Biochemist: The target is the ECs1072 family phage-associated protein from Escherichia.

Target sequence: MSGNIYTLYKSHCENVGKYRGIEISGVVSSVEISKVESRATLLTLLDLVLHEHRKKFGTPYNQLNGKKALVHLILMKHHWMPKQINEMKFDELLLSIQDELTLDKISVTARLSRLEITNSSL

Starting minibinder: SMSLYEQALQLARKAKKAGMSDVMIQFLVLGFLHQYVKEMKKKGKEPKTDEELDRIVKQVMAEIRQ

Co-folded model of the target and the binder:
């Protein structure tokens, strides 16, 4: 599914909620809602960062589709070996790029782009 | 007739009043501006530049955070 950043965020909220077993129509604590929103925000920012990375470094012969963009970003940022990156848990990967996961560092062009939802993030 | 800035600010203020976080409000404003660009291109009109749209987002978010 593709859409703008807001529709992407709402999709992440839905997916995270389902993964955590949270019933949208039931009684849900403000703490659980906040956790879903925080995770959805993080995943949305990741999608944006990876979209911008693909546009900047993708080639006709390797467009950095899927997880390849995340692996390449980490490789360029930290100079870790691809094998090491591929063995890390997803939350460890997110931690390694935590400073990149802010709207302030994402170009306005990427923020206004049509975005694709990545499946790498659950 | 409201300017694009005024439309975005009105949307952001309504969202803040409804209890949305500042990050969620920024996502909402960006979604609105994306739709504006799409609609302008569909009409064959030149939309505001990315720089102009970025200034709108920054001004709206600064106003909301006050």
């Amino acid at each position: 599914m593709s859409g703008n950043i807001y529709t992407l965020y709402k999709s992440h909220c839905e997916n995270v909620g389902k993964y955590r077993g949270i019933e949208i129509s039931g009684v849900v604590s403000s703490v659980e809602i906040s956790k879903v929103e925080s995770r959805a925000t993080l995943l949305t920012l990741l999608d944006l960062v990876l979209h911008e990375h693909r546009k900047k470094f993708g080639t006709p012969y390797n467009q950095l589709n899927g997880k390849k963009a995340l692996v390449h970003l980490i490789l360029m940022k930290h100079h870790w070996m691809p094998k090491q990156i591929n063995e890390m848990k997803f939350d460890e990967l997110l931690l390694s790029i935590q400073d990149e996961l802010t709207l302030d560092k994402i170009s306005v062009t990427a923020r206004l782009s049509r975005l694709e939802i990545t499946n790498s993030s659950l | 007739s409201m300017s694009l800035y005024e439309q975005a600010l009105q949307l952001a203020r309504k969202a803040k009043k409804a209890g949305m976080s500042d990050v969620m409000i920024q996502f909402l404003v960006l979604g609105f501006l994306h739709q504006y660009v799409k609609e302008m291109k569909k009409k064959g009109k030149e939309p505001k530049t990315d720089e102009e749209l970025d200034r709108i987002v920054k001004q709206v978010m600064a106003e909301i955070r006050q």

All structures and outcomes here are computed predictions, not laboratory measurements. What does the binder edit Gln26Ser do?

Structural biologist: It is predicted to be neutral. Gln26, on helix 2, rests against the target's Leu103 and hydrogen-bonds to its Arg111, while serine only grazes Leu103. Those contacts seem dispensable. The starting sequence remains the working design.

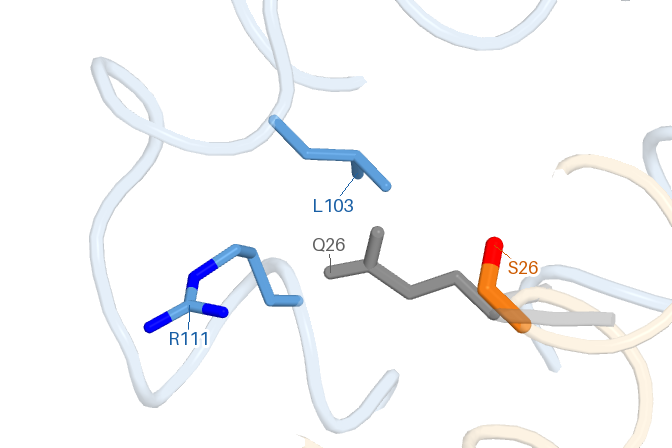
Gln26Ser, with the old side chain gray, the new one orange, and target residues Leu103 and Arg111 blue. In every panel, a dashed line is a polar contact in that particular model; the text goes by what most predictions agree on, which may be fewer bonds.

Biochemist: What about Gly31Ser, on the same helix?

Structural biologist: That mutant comes out behind in the prediction. Gly31 lies just within reach of the target's Asn4, Ile5 and Tyr6, and with serine the binder cannot be placed reliably. There may be too little room for a side chain, so glycine stays.

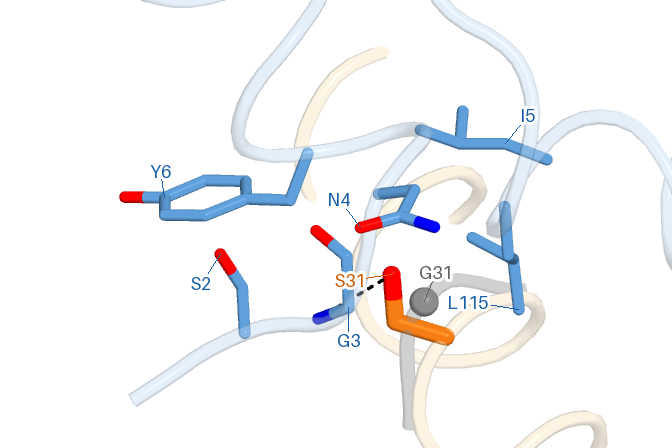
Gly31Ser near target residues Asn4, Ile5 and Tyr6.

Biochemist: How does Gln26Lys + Leu28Glu + Leu33Phe fare?

Structural biologist: It underperforms badly in silico, with no dependable docking. In the working design, Gln26 meets the target's Leu103 and Arg111, Leu28 leans on its Tyr6, and Leu33 skims its Leu112. Replacing a greasy contact with a carboxylate at 28 could be costly, but no single edit can be blamed.

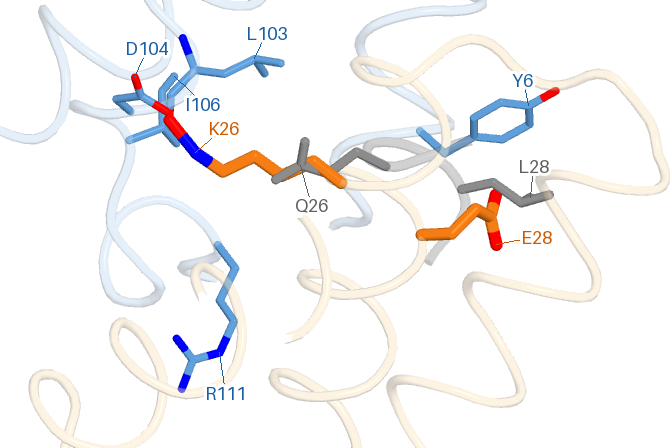
Gln26Lys + Leu28Glu with target residues including Tyr6, Leu103 and Arg111.

Biochemist: And Leu30Arg?

Structural biologist: This is expected to be a much weaker binder. Leu30, on helix 2, nestles against the target's Ile5 and Arg111, and the mutant has no trustworthy placement. A positive charge so near Arg111 is probably repelled.

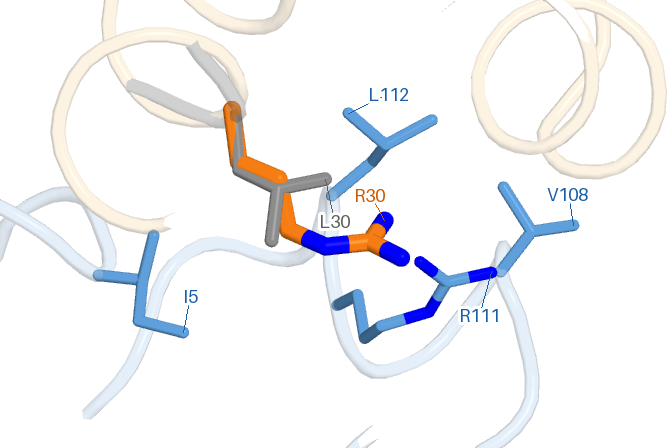
Leu30Arg laid onto the earlier design's pose, beside target Ile5, Val108, Arg111 and Leu112.

Biochemist: What happens with Lys38Glu?

Structural biologist: It comes out ahead in the prediction. Lys38, further along helix 2, holds a positive charge close to the target's Arg114. Glutamate forms a salt bridge with that arginine, plausibly turning repulsion into attraction. This mutant becomes the working design.

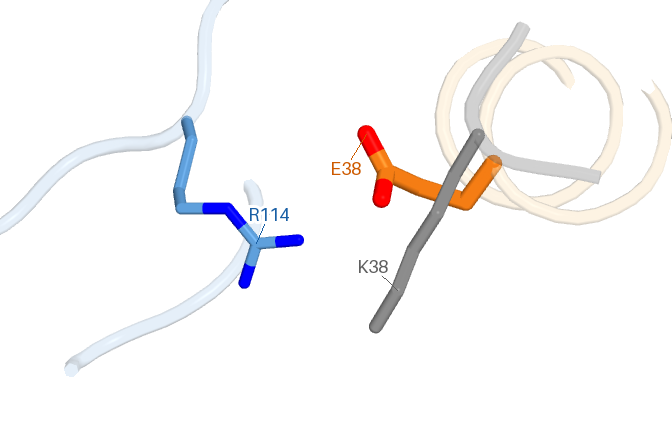
Lys38Glu beside target Arg114.

Biochemist: And Met24Tyr on top of that?

Structural biologist: The edit is predicted to be beneficial and is carried forward. Met24, early in helix 2, lies against the target's Tyr9 and Glu37. Tyrosine keeps the Tyr9 contact, leaves Glu37, and both presses against and hydrogen-bonds to the target's Tyr6. An aromatic ring with a polar tip seems to suit this pair of tyrosines.

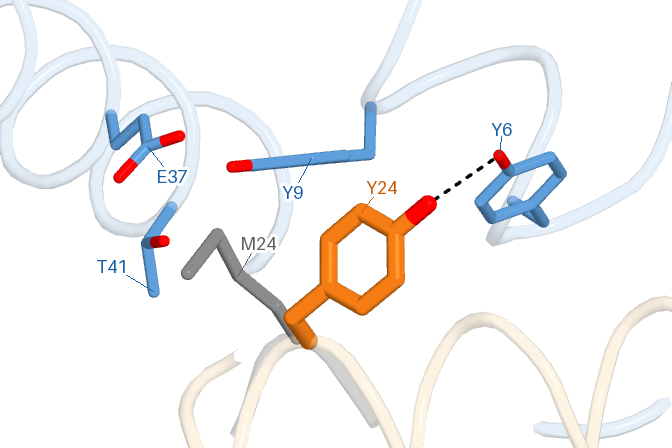
Met24Tyr among target residues Tyr6, Tyr9, Glu37 and Thr41.

Biochemist: What about Val23Lys, next door?

Structural biologist: It is predicted to be severely damaging. Val23 only brushes the target's Thr41, yet with lysine the binder's position becomes uncertain. That faint contact doesn't explain so large a setback.

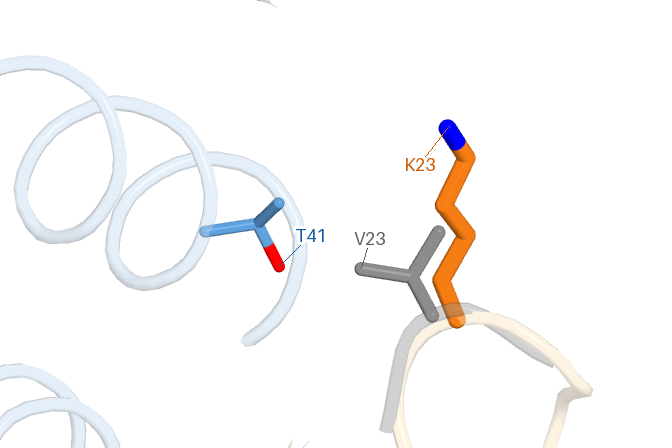
Val23Lys near target Thr41.

Biochemist: What does the reversal Glu38Lys do?

Structural biologist: That mutant falls far behind in the prediction. The salt bridge to the target's Arg114 disappears, and lysine merely grazes its Ser2. This supports the idea that the charge pairing matters, and Glu38 stays.

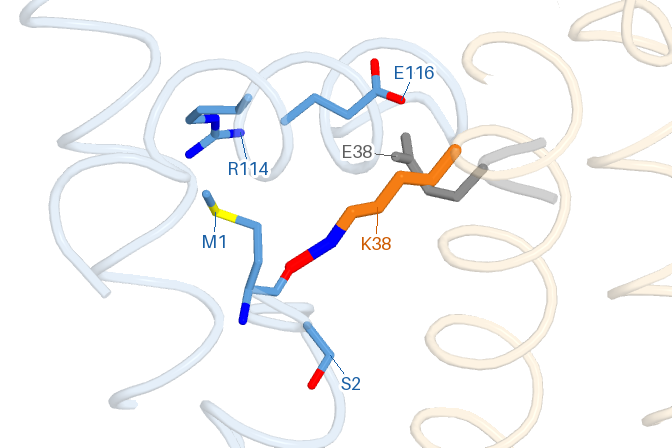
Glu38Lys with target residues Met1, Ser2, Arg114 and Glu116.

Biochemist: How about Phe27Met + Gln35Asp + Glu38Arg, all on helix 2?

Structural biologist: Together they underperform in silico. Phe27 sits among the target's Ile5, Tyr9, Thr41, Thr44, Leu45 and Leu103, whereas methionine reaches only the first three. Asp35 turns a slight touch on the target's Asn4 into a hydrogen bond, and Arg38 trades the salt bridge for a hydrogen bond to the backbone of target Gly3. The binder also shifts, pulling its Leu30 off the target's Arg111 and Leu112. New hydrogen bonds apparently fail to repay the losses, though the edits' shares can't be separated.

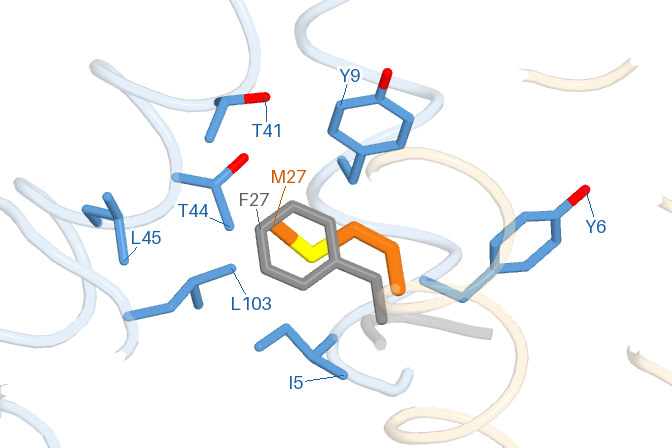
Phe27Met amid target Ile5, Tyr6, Tyr9, Thr41, Thr44, Leu45 and Leu103.

Biochemist: And His34Ala?

Structural biologist: It is predicted to be tolerated, without a gain, so the working design is unchanged. His34, on helix 2, contacts the target's Asn4 and Arg114 and hydrogen-bonds to its Leu112 backbone. Alanine fits against Asn4 and Leu112, while binder Leu30 loses touch with Leu112. A methyl group appears to be enough here.

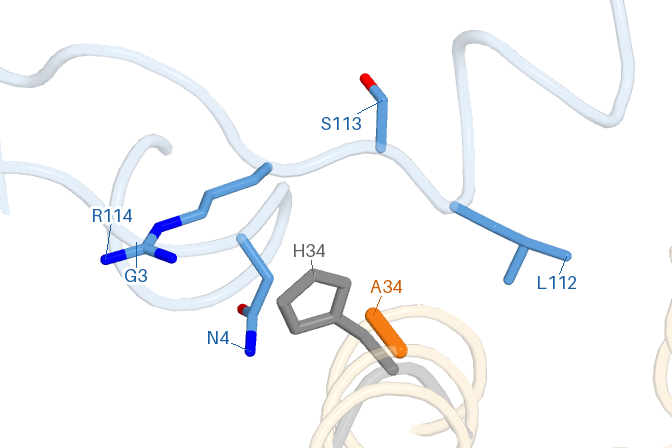
His34Ala near target residues including Asn4, Leu112 and Arg114.

Biochemist: What comes of Phe27Leu?

Structural biologist: The mutant is expected to bind far more weakly. No reliable arrangement emerges once the ring leaves the pocket around the target's Ile5, Tyr9 and Thr41. Leucine is hydrophobic too, so phenylalanine's size and flat shape probably matter.

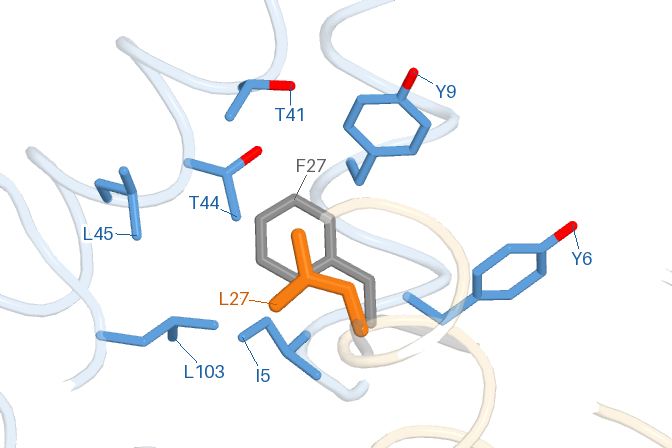
Phe27Leu laid onto the earlier design's pose, with target residues including Ile5, Tyr9 and Thr41.

Biochemist: Over on helix 3, what does Asp54Glu do?

Structural biologist: It is predicted to be deleterious. Both residues touch the target's Val108 and form a salt bridge with its Arg111, although binder Asp50 loses contact with target Leu112. The extra methylene may nudge the helix, but the contacts offer little explanation.

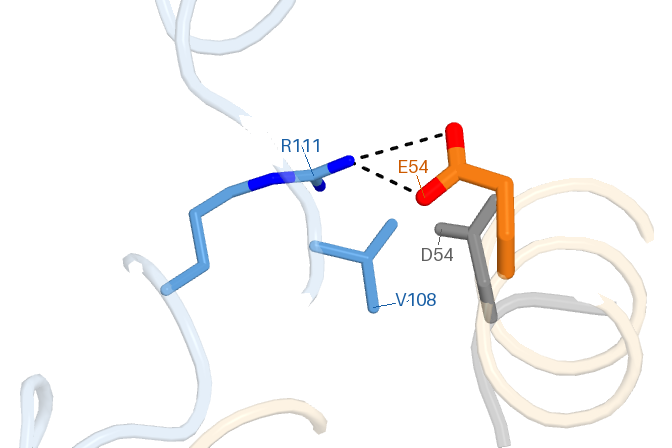
Asp54Glu beside target Val108 and Arg111.

Biochemist: And Glu38Gln?

Structural biologist: It underperforms by a wide margin in silico. Glutamine loses the bridge to the target's Arg114 and finds no lasting partner, and binder Phe27 slips off target Leu45. Since glutamine is about the size of glutamate, the negative charge is likely what counts.

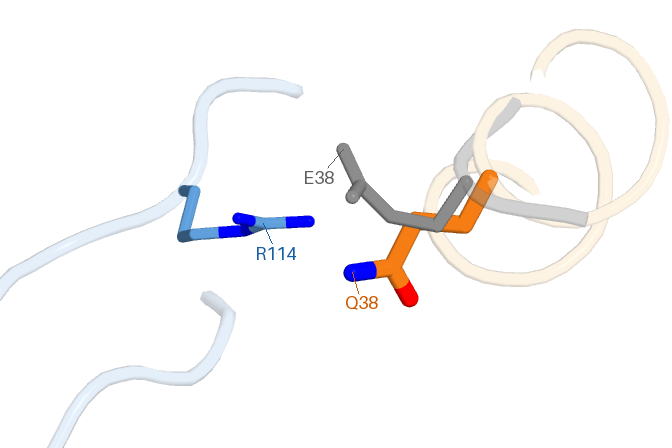
Glu38Gln beside target Arg114.

Biochemist: How does Val23Lys + His34Ala + Val57Phe turn out?

Structural biologist: It outperforms the working design in silico and replaces it. Lys23 now lies against the target's Ser38, and Ala34 against its Asn4 and Leu112. On helix 3, where Val57 has no persistent contact, phenylalanine lightly touches target Leu103 and Arg111. Binder Ser21 gains a hydrogen bond to target Glu37, binder Leu30 swaps Arg111 for Leu103, and binder Phe27 gives up Leu45 and Leu103.

Alone, Val23Lys is predicted to be very damaging and His34Ala neutral, so the edits seem to depend on one another. No mutant isolates Val57Phe, so it can't take the credit.

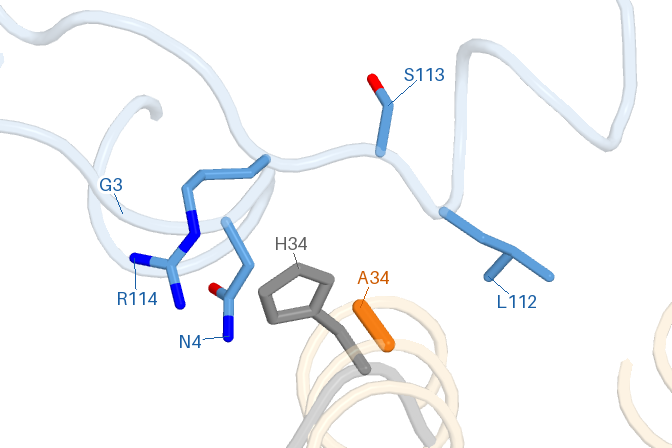
His34Ala within the triple mutant, near target residues including Asn4, Leu112 and Arg114.

Biochemist: What about Leu30Lys + Asp50Glu + Asp54Asn?

Structural biologist: That combination lands far behind in the prediction. The binder docks differently, with residue 30 leaving the target's Ile5 and Leu103 to graze its Glu116. Binder positions 50 and 54 both let go of target Val108, and respectively lose the hydrogen bond to Thr109 and the salt bridge to Arg111. Adding a positive charge and removing a negative one near Arg111 may be responsible, but the effects are entangled.

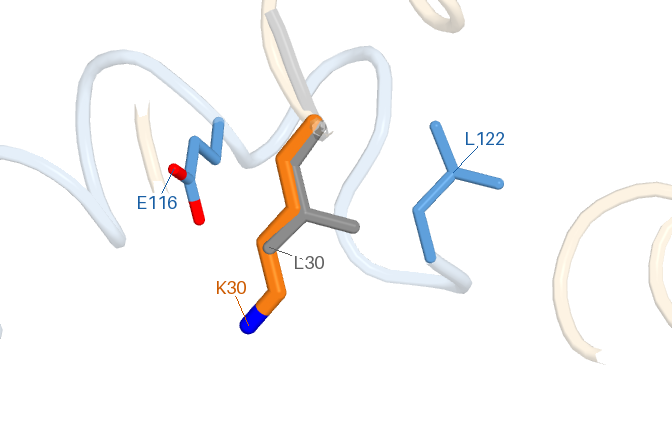
Leu30Lys, with the old binder laid onto the new pose, near target Glu116 and Leu122.

Biochemist: And Phe27Gln?

Structural biologist: It is predicted to be highly deleterious. Phe27 is surrounded by the target's Ile5, Tyr6, Tyr9, Thr41 and Thr44, and glutamine leaves no convincing binding mode. A flexible, polar amide is presumably a poor substitute for the ring.

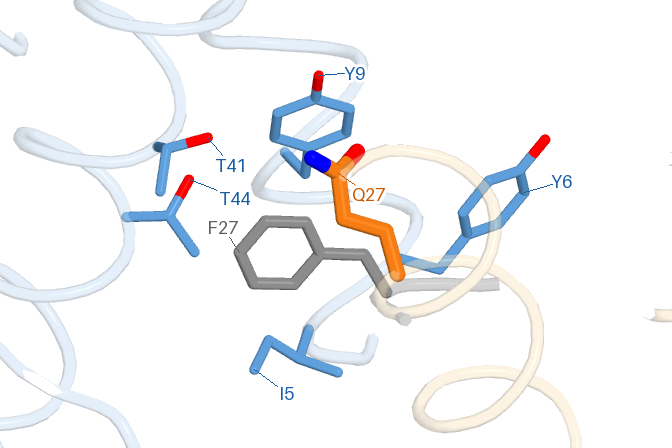
Phe27Gln laid onto the earlier design's pose, among target Ile5, Tyr6, Tyr9, Thr41 and Thr44.

Biochemist: What does Leu30Asp do?

Structural biologist: It comes out about level in the prediction, so leucine stays. Aspartate gives up the target's Ile5 and Leu103 but settles against its Arg111 in a salt bridge. Binder Lys23 gains a hydrogen bond to target Ser38, binder Phe57 closes on Arg111, and binder Phe27 loses target Tyr6. The new pairing may offset the lost hydrophobic contact, which arginine or lysine at 30 could not do.

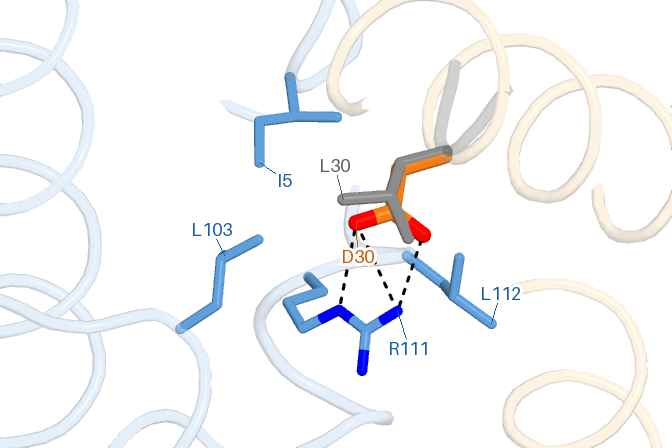
Leu30Asp with target residues Ile5, Leu103, Arg111 and Leu112.

Biochemist: And Gln35Asn?

Structural biologist: The edit is predicted to be neutral and isn't kept. Gln35 scarcely reaches the target's Asn4, and the shorter asparagine makes no consistent contact, while binder Leu30 regains target Arg111. Position 35 looks peripheral.

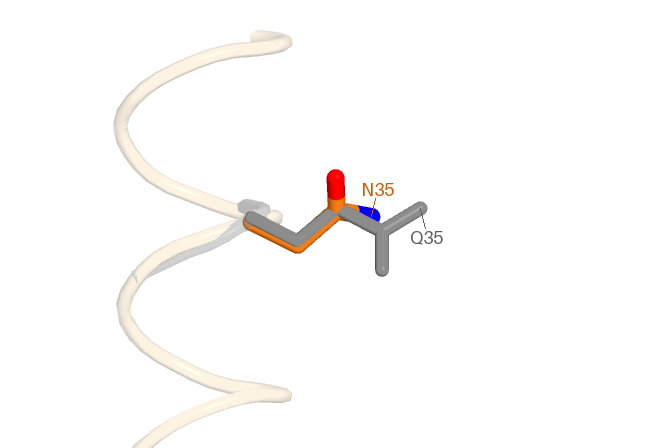
Gln35Asn, with no target residue close enough to be drawn.

Biochemist: Which design is best overall?

Structural biologist: The one carrying Val23Lys + Met24Tyr + His34Ala + Lys38Glu + Val57Phe. It comes out far ahead of the start in the prediction, with a confidently modelled interface.

Final sequence: SMSLYEQALQLARKAKKAGMSDKYIQFLVLGFLAQYVEEMKKKGKEPKTDEELDRIFKQVMAEIRQ

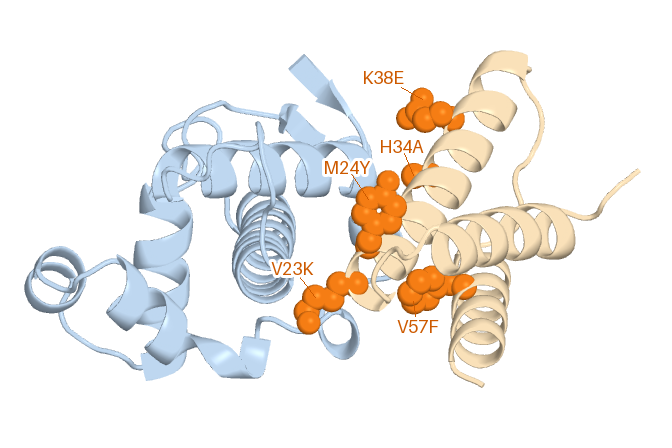
The whole final complex, with the target pale blue, the binder pale orange, and side chains that differ from the start as orange spheres.

Biochemist: So what does this target want from a binder?

Structural biologist: The predictions favor an aromatic center on helix 2, with phenylalanine at 27 against the target's Ile5, Tyr6, Tyr9, Thr41 and Thr44, and tyrosine at 24 against its Tyr6 and Tyr9. Around that, they favor acids facing the target's arginines: glutamate at 38 for Arg114, and aspartate rather than glutamate at 54 for Arg111. Binder Leu28, Asp50 and Leu53 add contacts with target Tyr6, Thr109 and Leu112 respectively, though none is tested alone.

Binder position 30 accepts leucine or aspartate, and 26, 34 and 35 tolerate smaller side chains. The predictions argue against positive charge at 30, losing the negative charge at 38, replacing the ring at 27, or enlarging Gly31 even to serine. Lysine at 23 is favored only in the company of Ala34 and Phe57, so it should be judged in that context.